# Mutating an antibody Fv against a Bacteroidota metal-binding protein

The target is a metal-binding protein from Bacteroidota, possibly one domain of it: MIKHIDIDDVALHQKIKQKEIVYGGNHNLKIYGTLQCKSGKRMKRENRVFFKTIEQAKKNGYRPCGHCLRADYKNWKNGLV

The starting Fv, with heavy and light chains each numbered sequentially: VH: QVQLVQSGAEVKKPGSSVKVSCKASGGSIIKQDISWVRQAPGQGLEWMGWIFPLFVADNYAQKFQGRVIITADESSNTAYMELNSLKSEDTAVYYCAKDENDITSSSPDEDNGGFPIWGQGTMVTVSS VL: DIVLTQTPLSLPVSLGDQASISCRSSQSLDDDDGENEFHWYLQKPGQSPKLLIYKVSNRESGVPDRFSGSGSGTDFTLKISRVEAEDLGVYFCSQEDAMGKVTFGAGTKLELK

Modelled complex:
Amino acid sequence: MIKHIDIDDVALHQKIKQKEIVYGGNHNLKIYGTLQCKSGKRMKRENRVFFKTIEQAKKNGYRPCGHCLRADYKNWKNGLV
Amino acid sequence: QVQLVQSGAEVKKPGSSVKVSCKASGGSIIKQDISWVRQAPGQGLEWMGWIFPLFVADNYAQKFQGRVIITADESSNTAYMELNSLKSEDTAVYYCAKDENDITSSSPDEDNGGFPIWGQGTMVTVSS
Amino acid sequence: DIVLTQTPLSLPVSLGDQASISCRSSQSLDDDDGENEFHWYLQKPGQSPKLLIYKVSNRESGVPDRFSGSGSGTDFTLKISRVEAEDLGVYFCSQEDAMGKVTFGAGTKLELK
């Protein structure tokens, strides 16, 4: 997990191009999503984190976004039963 | 503040392609969320897609999926919109536009929303 | 897909009149896990569109206070308290969804009687 406050934009862009970062997330809400999600582009830098894989996000206690990862969110929600 | 300056008017034949440029100044294109919007003569505004180079991310309106390619080049600080297989219905003014957002800012009010910044527009005429 | 329906499509006025433009959304814009991404633009002849009101009711910098926006759910309104010559043109409403996809209303032409 990489916090946006701990990486400069050039290094961030390179890691995304290299597929070392594939997902974003909100540290306070514990929600992960795709890099195409509007909320992910517009959240405060202090709250933004990045992941390489869904497994990494889940290990850190993050749930899928209900908008950009709707199918995964529904599966996560049903698994809380 | 970032400003957007577009390439000049173009006249194209049906079946060809057009590539319109949108050069940013006052900020790096990599940090900009750039949308493309077109307007046929006497018609309304039609959103085509966006690119956010920092995240290597884009999205397209379904109407244009497969015909439009939106790209950005950091070295020239320029975004591009390429529309393929042109038809007379593609005759329009093409705009690039952006939100005020700079995702490197820590300001709580950085995301005002909407498109406060527009290029001057590029007329593309597809003559039959 | 969200459809925005503007009324009226043409609004003839005299200078100094109050003007009111309506925009109706095909579905509610309130509960999108974010702020309501509903906006108003003015396009004057031969110019690019200009953002007037963002997020329902907030005036963009440099927009006079005679412009006000209101609404919620499916119904939104732009009001001009006293129309001036520089207010003439076409007004567009817009919305943005969770994936950044944008739609526009068809426009309302504010013109002199």
């Amino acid at each position: 997990m990489i916090k946006h406050i701990d990486i400069d934009d050039v290094a961030l862009h390179q890691k995304i191009k290299q597929k070392e970062i594939v997902y974003g997330g909100n540290h306070n809400l514990k929600i992960y999503g795709t890099l195409q999600c509007k909320s992910g582009k517009r959240m405060k830098r202090e709250n933004r984190v990045f992941f390489k894989t869904i497994e990494q996000a889940k290990k850190n206690g993050y749930r899928p976004c209900g908008h950009c990862l709707r199918a995964d969110y529904k599966n996560w929600k049903n698994g809380l039963v | 503040q970032v400003q957007l300056v577009q390439s000049g008017a173009e006249v194209k034949k049906p079946g060809s392609s057009v590539k319109v440029s949108c050069k940013a100044s006052g900020g790096s294109i990599i940090k900009q969320d750039i949308s493309w919007v077109r307007q046929a003569p006497g018609q309304g505004l039609e959103w085509m897609g966006w690119i956010f180079p920092l995240f290597v991310a884009d999205n397209y309106a379904q109407k244009f999926q497969g015909r439009v390619i939106i790209t950005a080049d950091e070295s020239s600080n320029t975004a591009y919109m390429e529309l393929n297989s042109l038809k007379s219905e593609d005759t329009a003014v093409y705009y690039c536009a952006k939100d005020e957002n700079d995702i490197t800012s820590s300001s709580p009010d950085e995301d005002n929303g909407g498109f406060p910044i527009w290029g001057q527009g590029t007329m593309v005429t597809v003559s039959s | 897909d969200i459809v925005l329906t503007q009324t009226p499509l043409s609004l003839p006025v005299s200078l100094g009149d109050q003007a009111s433009i309506s925009c109706r959304s095909s579905q509610s814009l309130d509960d999108d896990d974010g702020e309501n991404e509903f906006h108003w633009y003015l396009q004057k002849p031969g110019q690019s569109p200009k953002l007037l009101i963002y997020k329902v009711s907030n005036r963009e910098s440099g927009v006079p206070d005679r412009f006000s926006g209101s609404g919620s759910g499916t119904d939104f309104t732009l009001k001009i308290s006293r129309v001036e010559a520089e207010d003439l043109g076409v007004y567009f409403c817009s919305q943005e969804d969770a994936m950044g996809k944008v739609t526009f209303g068809a426009g309302t032409k504010l013109e002199l009687k």

All structures and binding outcomes here are computed predictions, not measurements.

## Heavy N101D, light D33Y

Heavy Asn101 in CDR-H3 hydrogen-bonds to the backbone of target Lys41, and light Asp33 in CDR-L1 rests against target His67. The variant ranks about level with the starting design, which remains the working design. Asp101 has no steady contact, while Tyr33 packs on target Ile31 and His67. The added packing may offset the lost hydrogen bond.

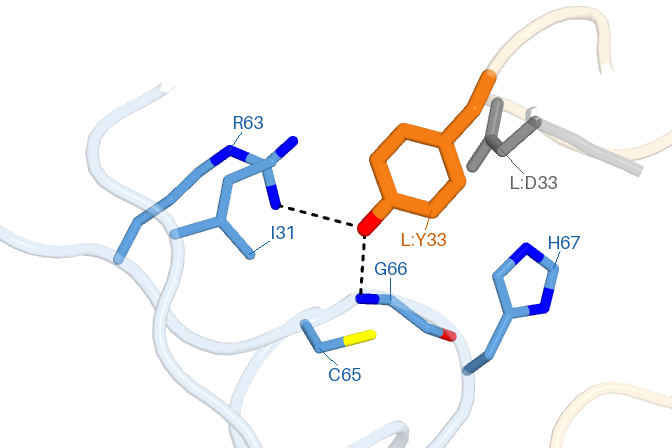
Light D33Y near target Ile31, Arg63 and His67, with the old side chain gray, the new one orange and target residues blue. Dashes in these pictures mark polar contacts in a single prediction; the text counts only contacts that most of the models share.

## Heavy I103V, light D33Y

Heavy Ile103 in CDR-H3 only grazes target His4, Lys41, Arg45 and Arg48, and light Asp33 sits against target His67. Predicted affinity is essentially unchanged. Val103 packs on Lys41 and makes a backbone hydrogen bond to Arg48, while Tyr33 keeps the His67 contact. Isoleucine's extra methyl group seems dispensable here.

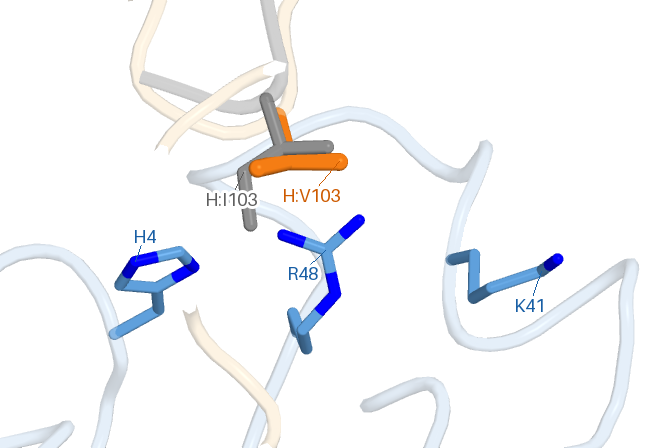
Heavy I103V with target His4, Lys41 and Arg48.

## Heavy F55D, light G100Y

Heavy Phe55 in CDR-H2 lies against target Leu35, Lys41, Arg48 and Phe50, whereas light Gly100 in CDR-L3 just brushes target Lys38. Predicted binding is far weaker, and no reliable pose emerges. Burying a carboxylate among greasy side chains is probably costly, even with basic residues nearby, though tyrosine could also distort CDR-L3.

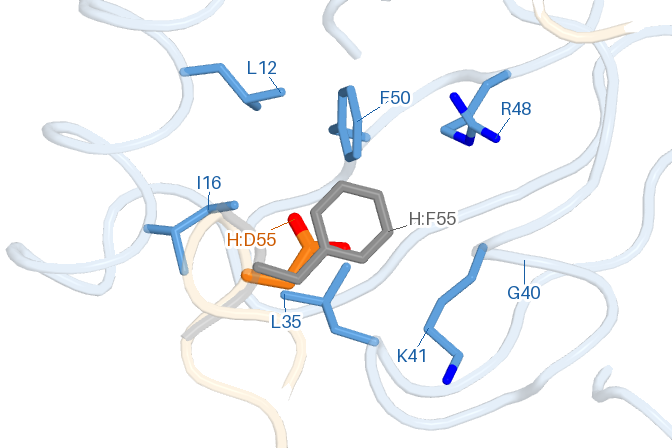
Heavy F55D, overlaid on the earlier pose, with target Leu35, Lys41, Arg48 and Phe50.

## Heavy D111E, light E37Q

Heavy Asp111 in CDR-H3 and light Glu37 in CDR-L1 both form salt bridges with target Arg42. The variant ranks much the same. Glu111 loses steady contact, and neutral Gln37 merely packs on the arginine. Heavy Asp99 and light Glu96 still pair with Arg42, which may make the other acids partly redundant.

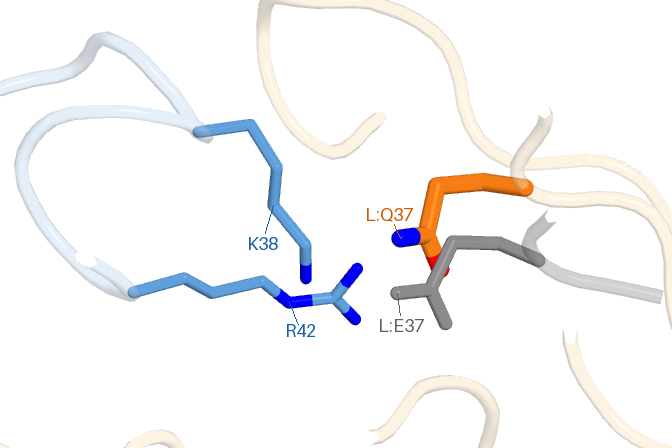
Light E37Q with target Lys38 and Arg42.

## Heavy F55L, heavy A57V

In CDR-H2, heavy Phe55 covers target Leu35, Lys41, Arg48 and Phe50, and heavy Ala57 touches target Gln36. Predicted affinity drops. Leu55 reaches only target Ile16 and Phe50, while Val57 packs on Leu35 and Gln36. Leucine likely cannot replace a flat ring against the long lysine and arginine side chains, although the valine may share the blame.

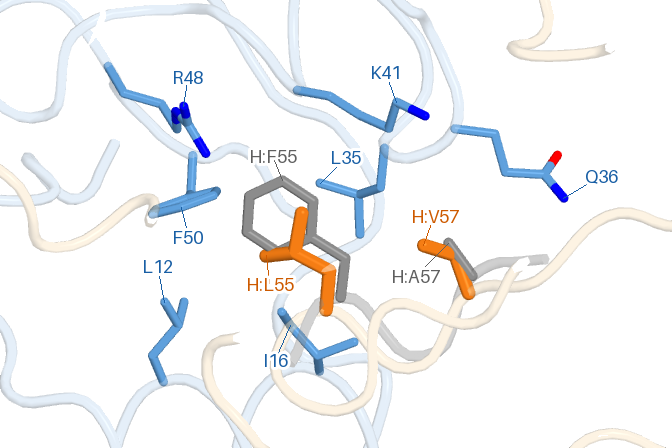
Heavy F55L and A57V with target Ile16, Leu35, Gln36 and Phe50.

## Light D32R, light D97G

Light Asp32 in CDR-L1 has no lasting contact, and light Asp97 in CDR-L3 only skims target Lys38. Predicted binding holds steady. Arg32 grazes target His67, and Gly97 stays marginal to Lys38. These charges apparently matter little at the rim.

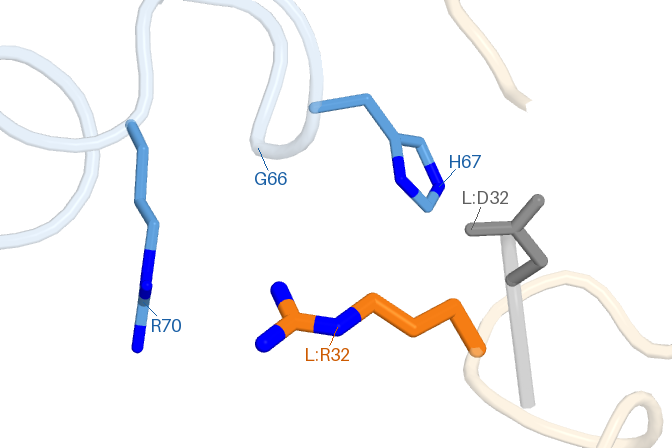
Light D32R near target Gly66, His67 and Arg70, with the old binder overlaid on the new pose.

## Heavy L54Q, heavy S106I

Heavy Leu54 in CDR-H2 packs on Asp9 and Leu12 of a target helix, while heavy Ser106 in CDR-H3 has no steady partner. This variant ranks worse. Gln54 keeps both contacts and hydrogen-bonds to the Asp9 backbone, and Ile106 remains unengaged. A polar amide probably suits Leu12 less well than leucine does, but an effect of Ile106 on its loop is also possible.

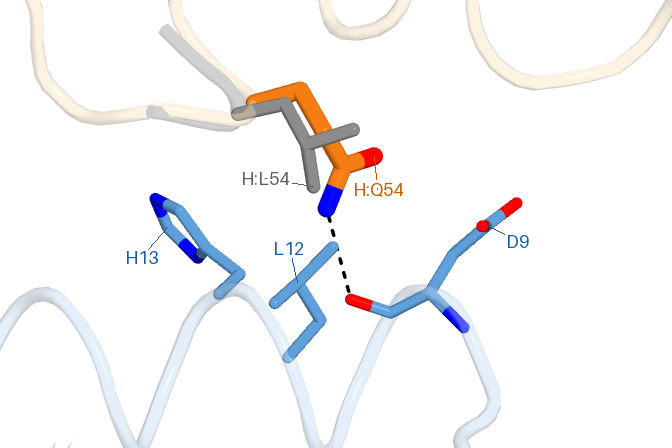
Heavy L54Q with target Asp9, Leu12 and His13.

## Heavy L54R, heavy S106E, light A98L

Heavy Leu54 leans on target Asp9 and Leu12, and heavy Ser106 is free. Light Ala98 in CDR-L3 packs on target His67 and shares a backbone hydrogen bond with target Lys38. Predicted affinity falls sharply, and the complex has no dependable pose. Charge beside Leu12 or crowding at light 98 could be responsible, but the mutations cannot be separated.

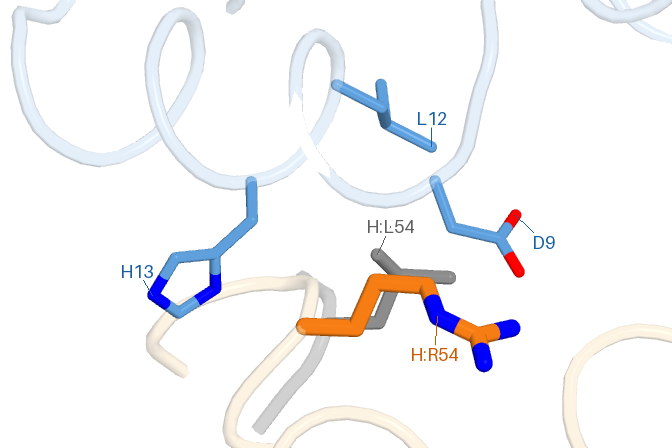
Heavy L54R with target Asp9, Leu12 and His13.

## Heavy D33E, light D32E, light A98P

Heavy Asp33 in CDR-H1 forms a salt bridge with target Lys41, light Asp32 is unpaired, and light Ala98 meets target Lys38 and His67. The ranking hardly moves. Heavy Glu33 bridges both lysines, light Glu32 stays free, and Pro98 preserves alanine's contacts. Heavy Asp99 loses its bridge to target Arg42, perhaps cancelling any gain.

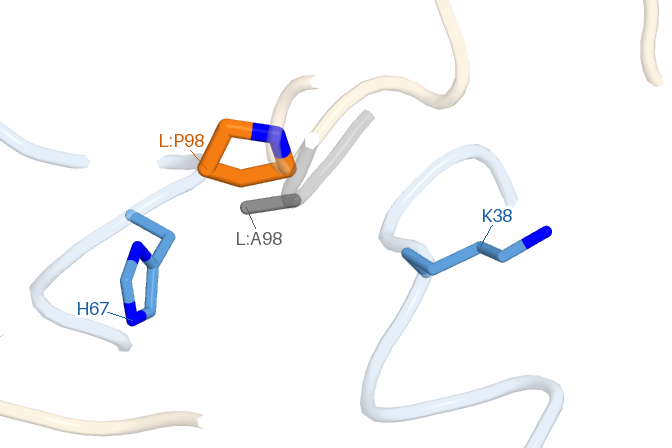
Light A98P with target Lys38 and His67.

## Heavy F52W, heavy A57P, heavy I103T

Heavy Phe52 in CDR-H2 packs on target Lys41, heavy Ala57 touches target Gln36, and heavy Ile103 is loosely engaged. The variant ranks far worse. Trp52 retains Lys41, Pro57 loses steady contact, and Thr103 makes a backbone hydrogen bond to target His4. Heavy Trp50, Phe55 and Val56 lose their hold on target Gln36, Lys41 and Ile16, respectively, suggesting that the larger ring or the proline displaces CDR-H2.

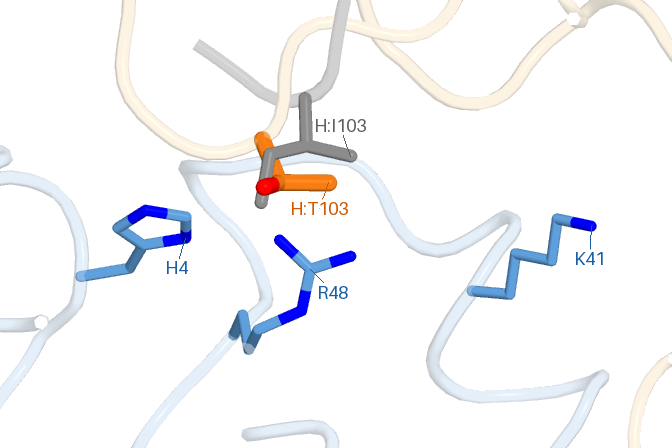
Heavy I103T with target His4, Lys41 and Arg48.

## Heavy V56L, heavy D111R, light D97G

Heavy Val56 in CDR-H2 contacts target Ile16, heavy Asp111 pairs with target Arg42, and light Asp97 brushes target Lys38. Predicted affinity stays about the same. Leu56 spreads over target His13, Ile16 and Lys17, Arg111 packs on Arg42 and hydrogen-bonds to its backbone, and Gly97 remains peripheral. These contacts may compensate for the charge reversal.

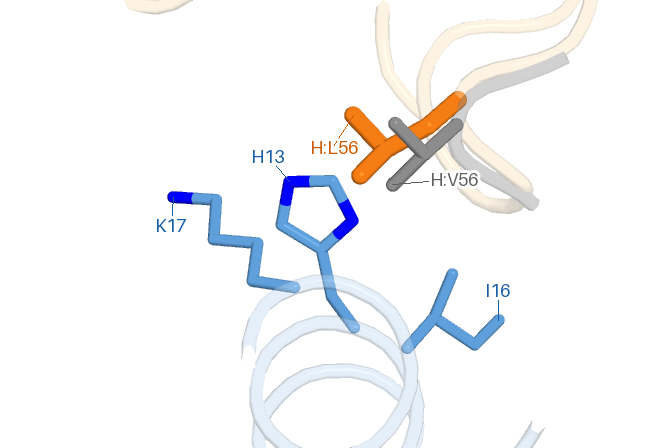
Heavy V56L with target His13, Ile16 and Lys17.

## Heavy D33E, light D97I

Heavy Asp33 pairs with target Lys41, while light Asp97 lies at the edge of target Lys38. Predicted binding weakens. Glu33 again bridges both lysines, and Ile97 grazes target His67. Light Ala98 loses its backbone bond to Lys38, and light Met99 leaves target Gln36. Since D33E was tolerated earlier, the likelier cause is branched isoleucine shifting CDR-L3.

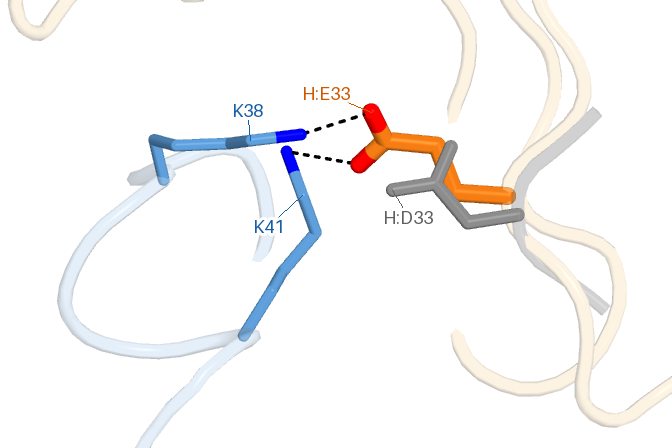
Heavy D33E with target Lys38 and Lys41.

## Heavy K31R, light D32E, light D33Y

Heavy Lys31 in CDR-H1 forms a salt bridge with target Asp9, light Asp32 has no stable partner, and light Asp33 touches target His67. The variant ranks better and becomes the working design.

Arg31 keeps the bridge and also packs on Asp9. Glu32 brushes target Gly66, His67 and Tyr73, while Tyr33 skims target Ile31 and Arg63. Each light mutation appeared earlier without a gain, so arginine's broader contact is a plausible cause, but the light pair could also be cooperating.

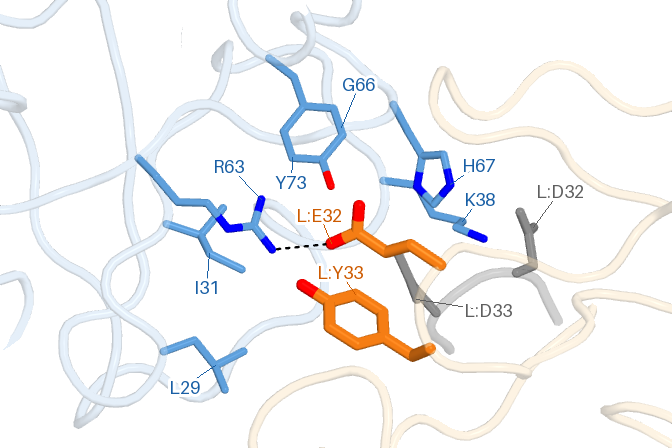
Light D33Y and D32E with target Ile31, Arg63, His67 and Tyr73.

## Heavy D33Q, heavy L54K, light E37W

In the new working design, heavy Asp33 pairs with target Lys41, heavy Leu54 packs on target Asp9 and Leu12, and light Glu37 bridges target Lys38 and Arg42. Predicted affinity is much lower.

Gln33 hardly reaches the lysines, Trp37 only packs on Arg42, and heavy Asp99 switches from Arg42 to Lys38. Lys54 keeps leucine's contacts and gains a bridge to Asp9. Removing two acids from this basic patch probably hurts, as may placing a charge beside Leu12.

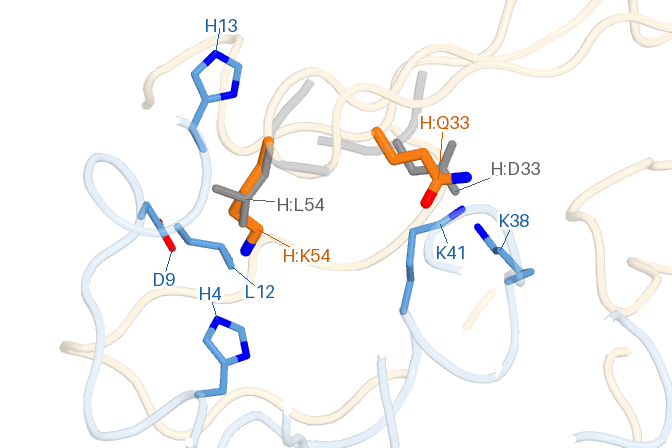
Heavy L54K and D33Q with target Asp9, Leu12, Lys38 and Lys41.

## Heavy I30F, heavy T104Y

Heavy Ile30 in CDR-H1 now only grazes target His13, and heavy Thr104 in CDR-H3 has no steady contact. Predicted binding is stronger, so both mutations enter the working design.

Phe30 packs on target Asp9 and His13, while Tyr104 hydrogen-bonds to Asp9 and packs on target Arg45. Heavy Val56 also extends to His13 and target Lys17. The rings seem to reach surface that the smaller residues left uncovered, though neither is tested alone.

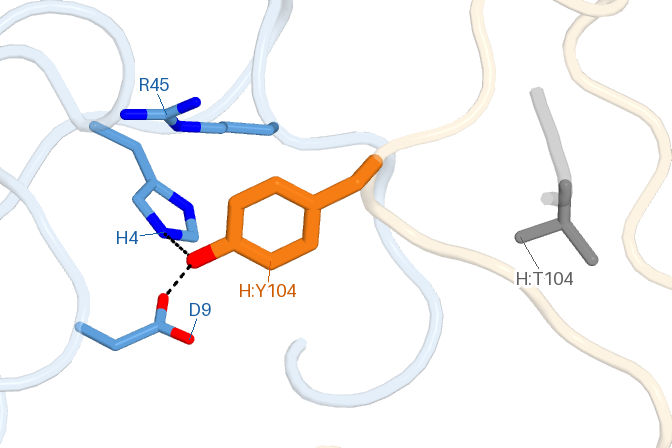
Heavy T104Y near target His4, Asp9 and Arg45, with the old binder overlaid on the new pose.

## Heavy F30M, heavy V56P, heavy A57S

Heavy Phe30 covers target Asp9 and His13, heavy Val56 lies along target His13, Ile16 and Lys17, and heavy Ala57 skims target Leu35 and Gln36. The variant ranks much worse, with no trustworthy pose. Proline may bend CDR-H2 away from the helix, and losing the ring at 30 or adding polarity at 57 could contribute.

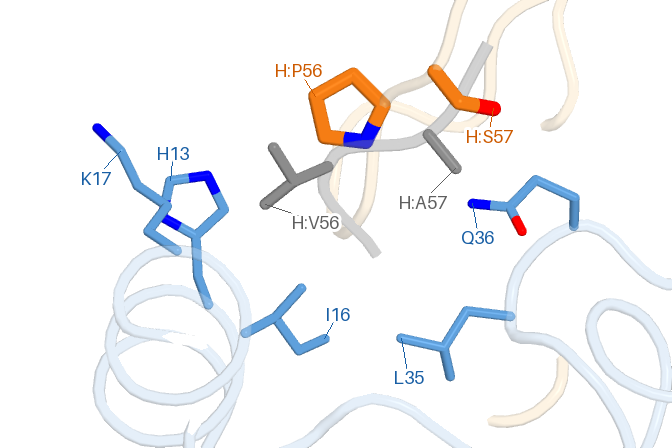
Heavy V56P and A57S, overlaid on the earlier pose, with target His13, Ile16, Lys17, Leu35 and Gln36.

## What the target wants from a binder

The best design ranks above the start and carries heavy I30F, K31R and T104Y with light D32E and D33Y: VH: QVQLVQSGAEVKKPGSSVKVSCKASGGSIFRQDISWVRQAPGQGLEWMGWIFPLFVADNYAQKFQGRVIITADESSNTAYMELNSLKSEDTAVYYCAKDENDIYSSSPDEDNGGFPIWGQGTMVTVSS VL: DIVLTQTPLSLPVSLGDQASISCRSSQSLDDEYGENEFHWYLQKPGQSPKLLIYKVSNRESGVPDRFSGSGSGTDFTLKISRVEAEDLGVYFCSQEDAMGKVTFGAGTKLELK

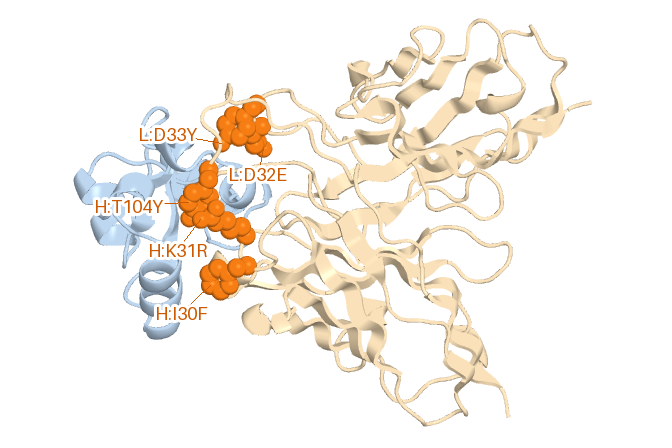
The final complex, with the target pale blue, the binder pale orange and side chains that differ from the start as orange spheres.

The predictions favor a hydrophobic CDR-H2: an aromatic ring at heavy 55 against target Leu35, Lys41, Arg48 and Phe50, with aliphatic residues at heavy 54 and 56 along Leu12, His13 and Ile16. Heavy Trp50 and Phe52 also pack on Lys41. Around target Asp9, they favor the combination of heavy Phe30, Arg31 and Tyr104.

The target's Lys38, Lys41 and Arg42 suit acidic partners, notably heavy 33 for Lys41. Arg42 is served by heavy 99 and 111 and light 37 and 96, with some slack. Near target His67, the best model uses light Tyr33 and Glu32, the latter bridging target Arg70, while compact light Ala98 holds the Lys38 backbone.

The predictions argue against polar residues at heavy 54, losing the ring at heavy 55, proline at heavy 56 or 57, bulky hydrophobic residues at light 97, 98 or 100, and removing the heavy 33 and light 37 acids together. Each warning comes from combined mutations, so the individual blame remains an inference.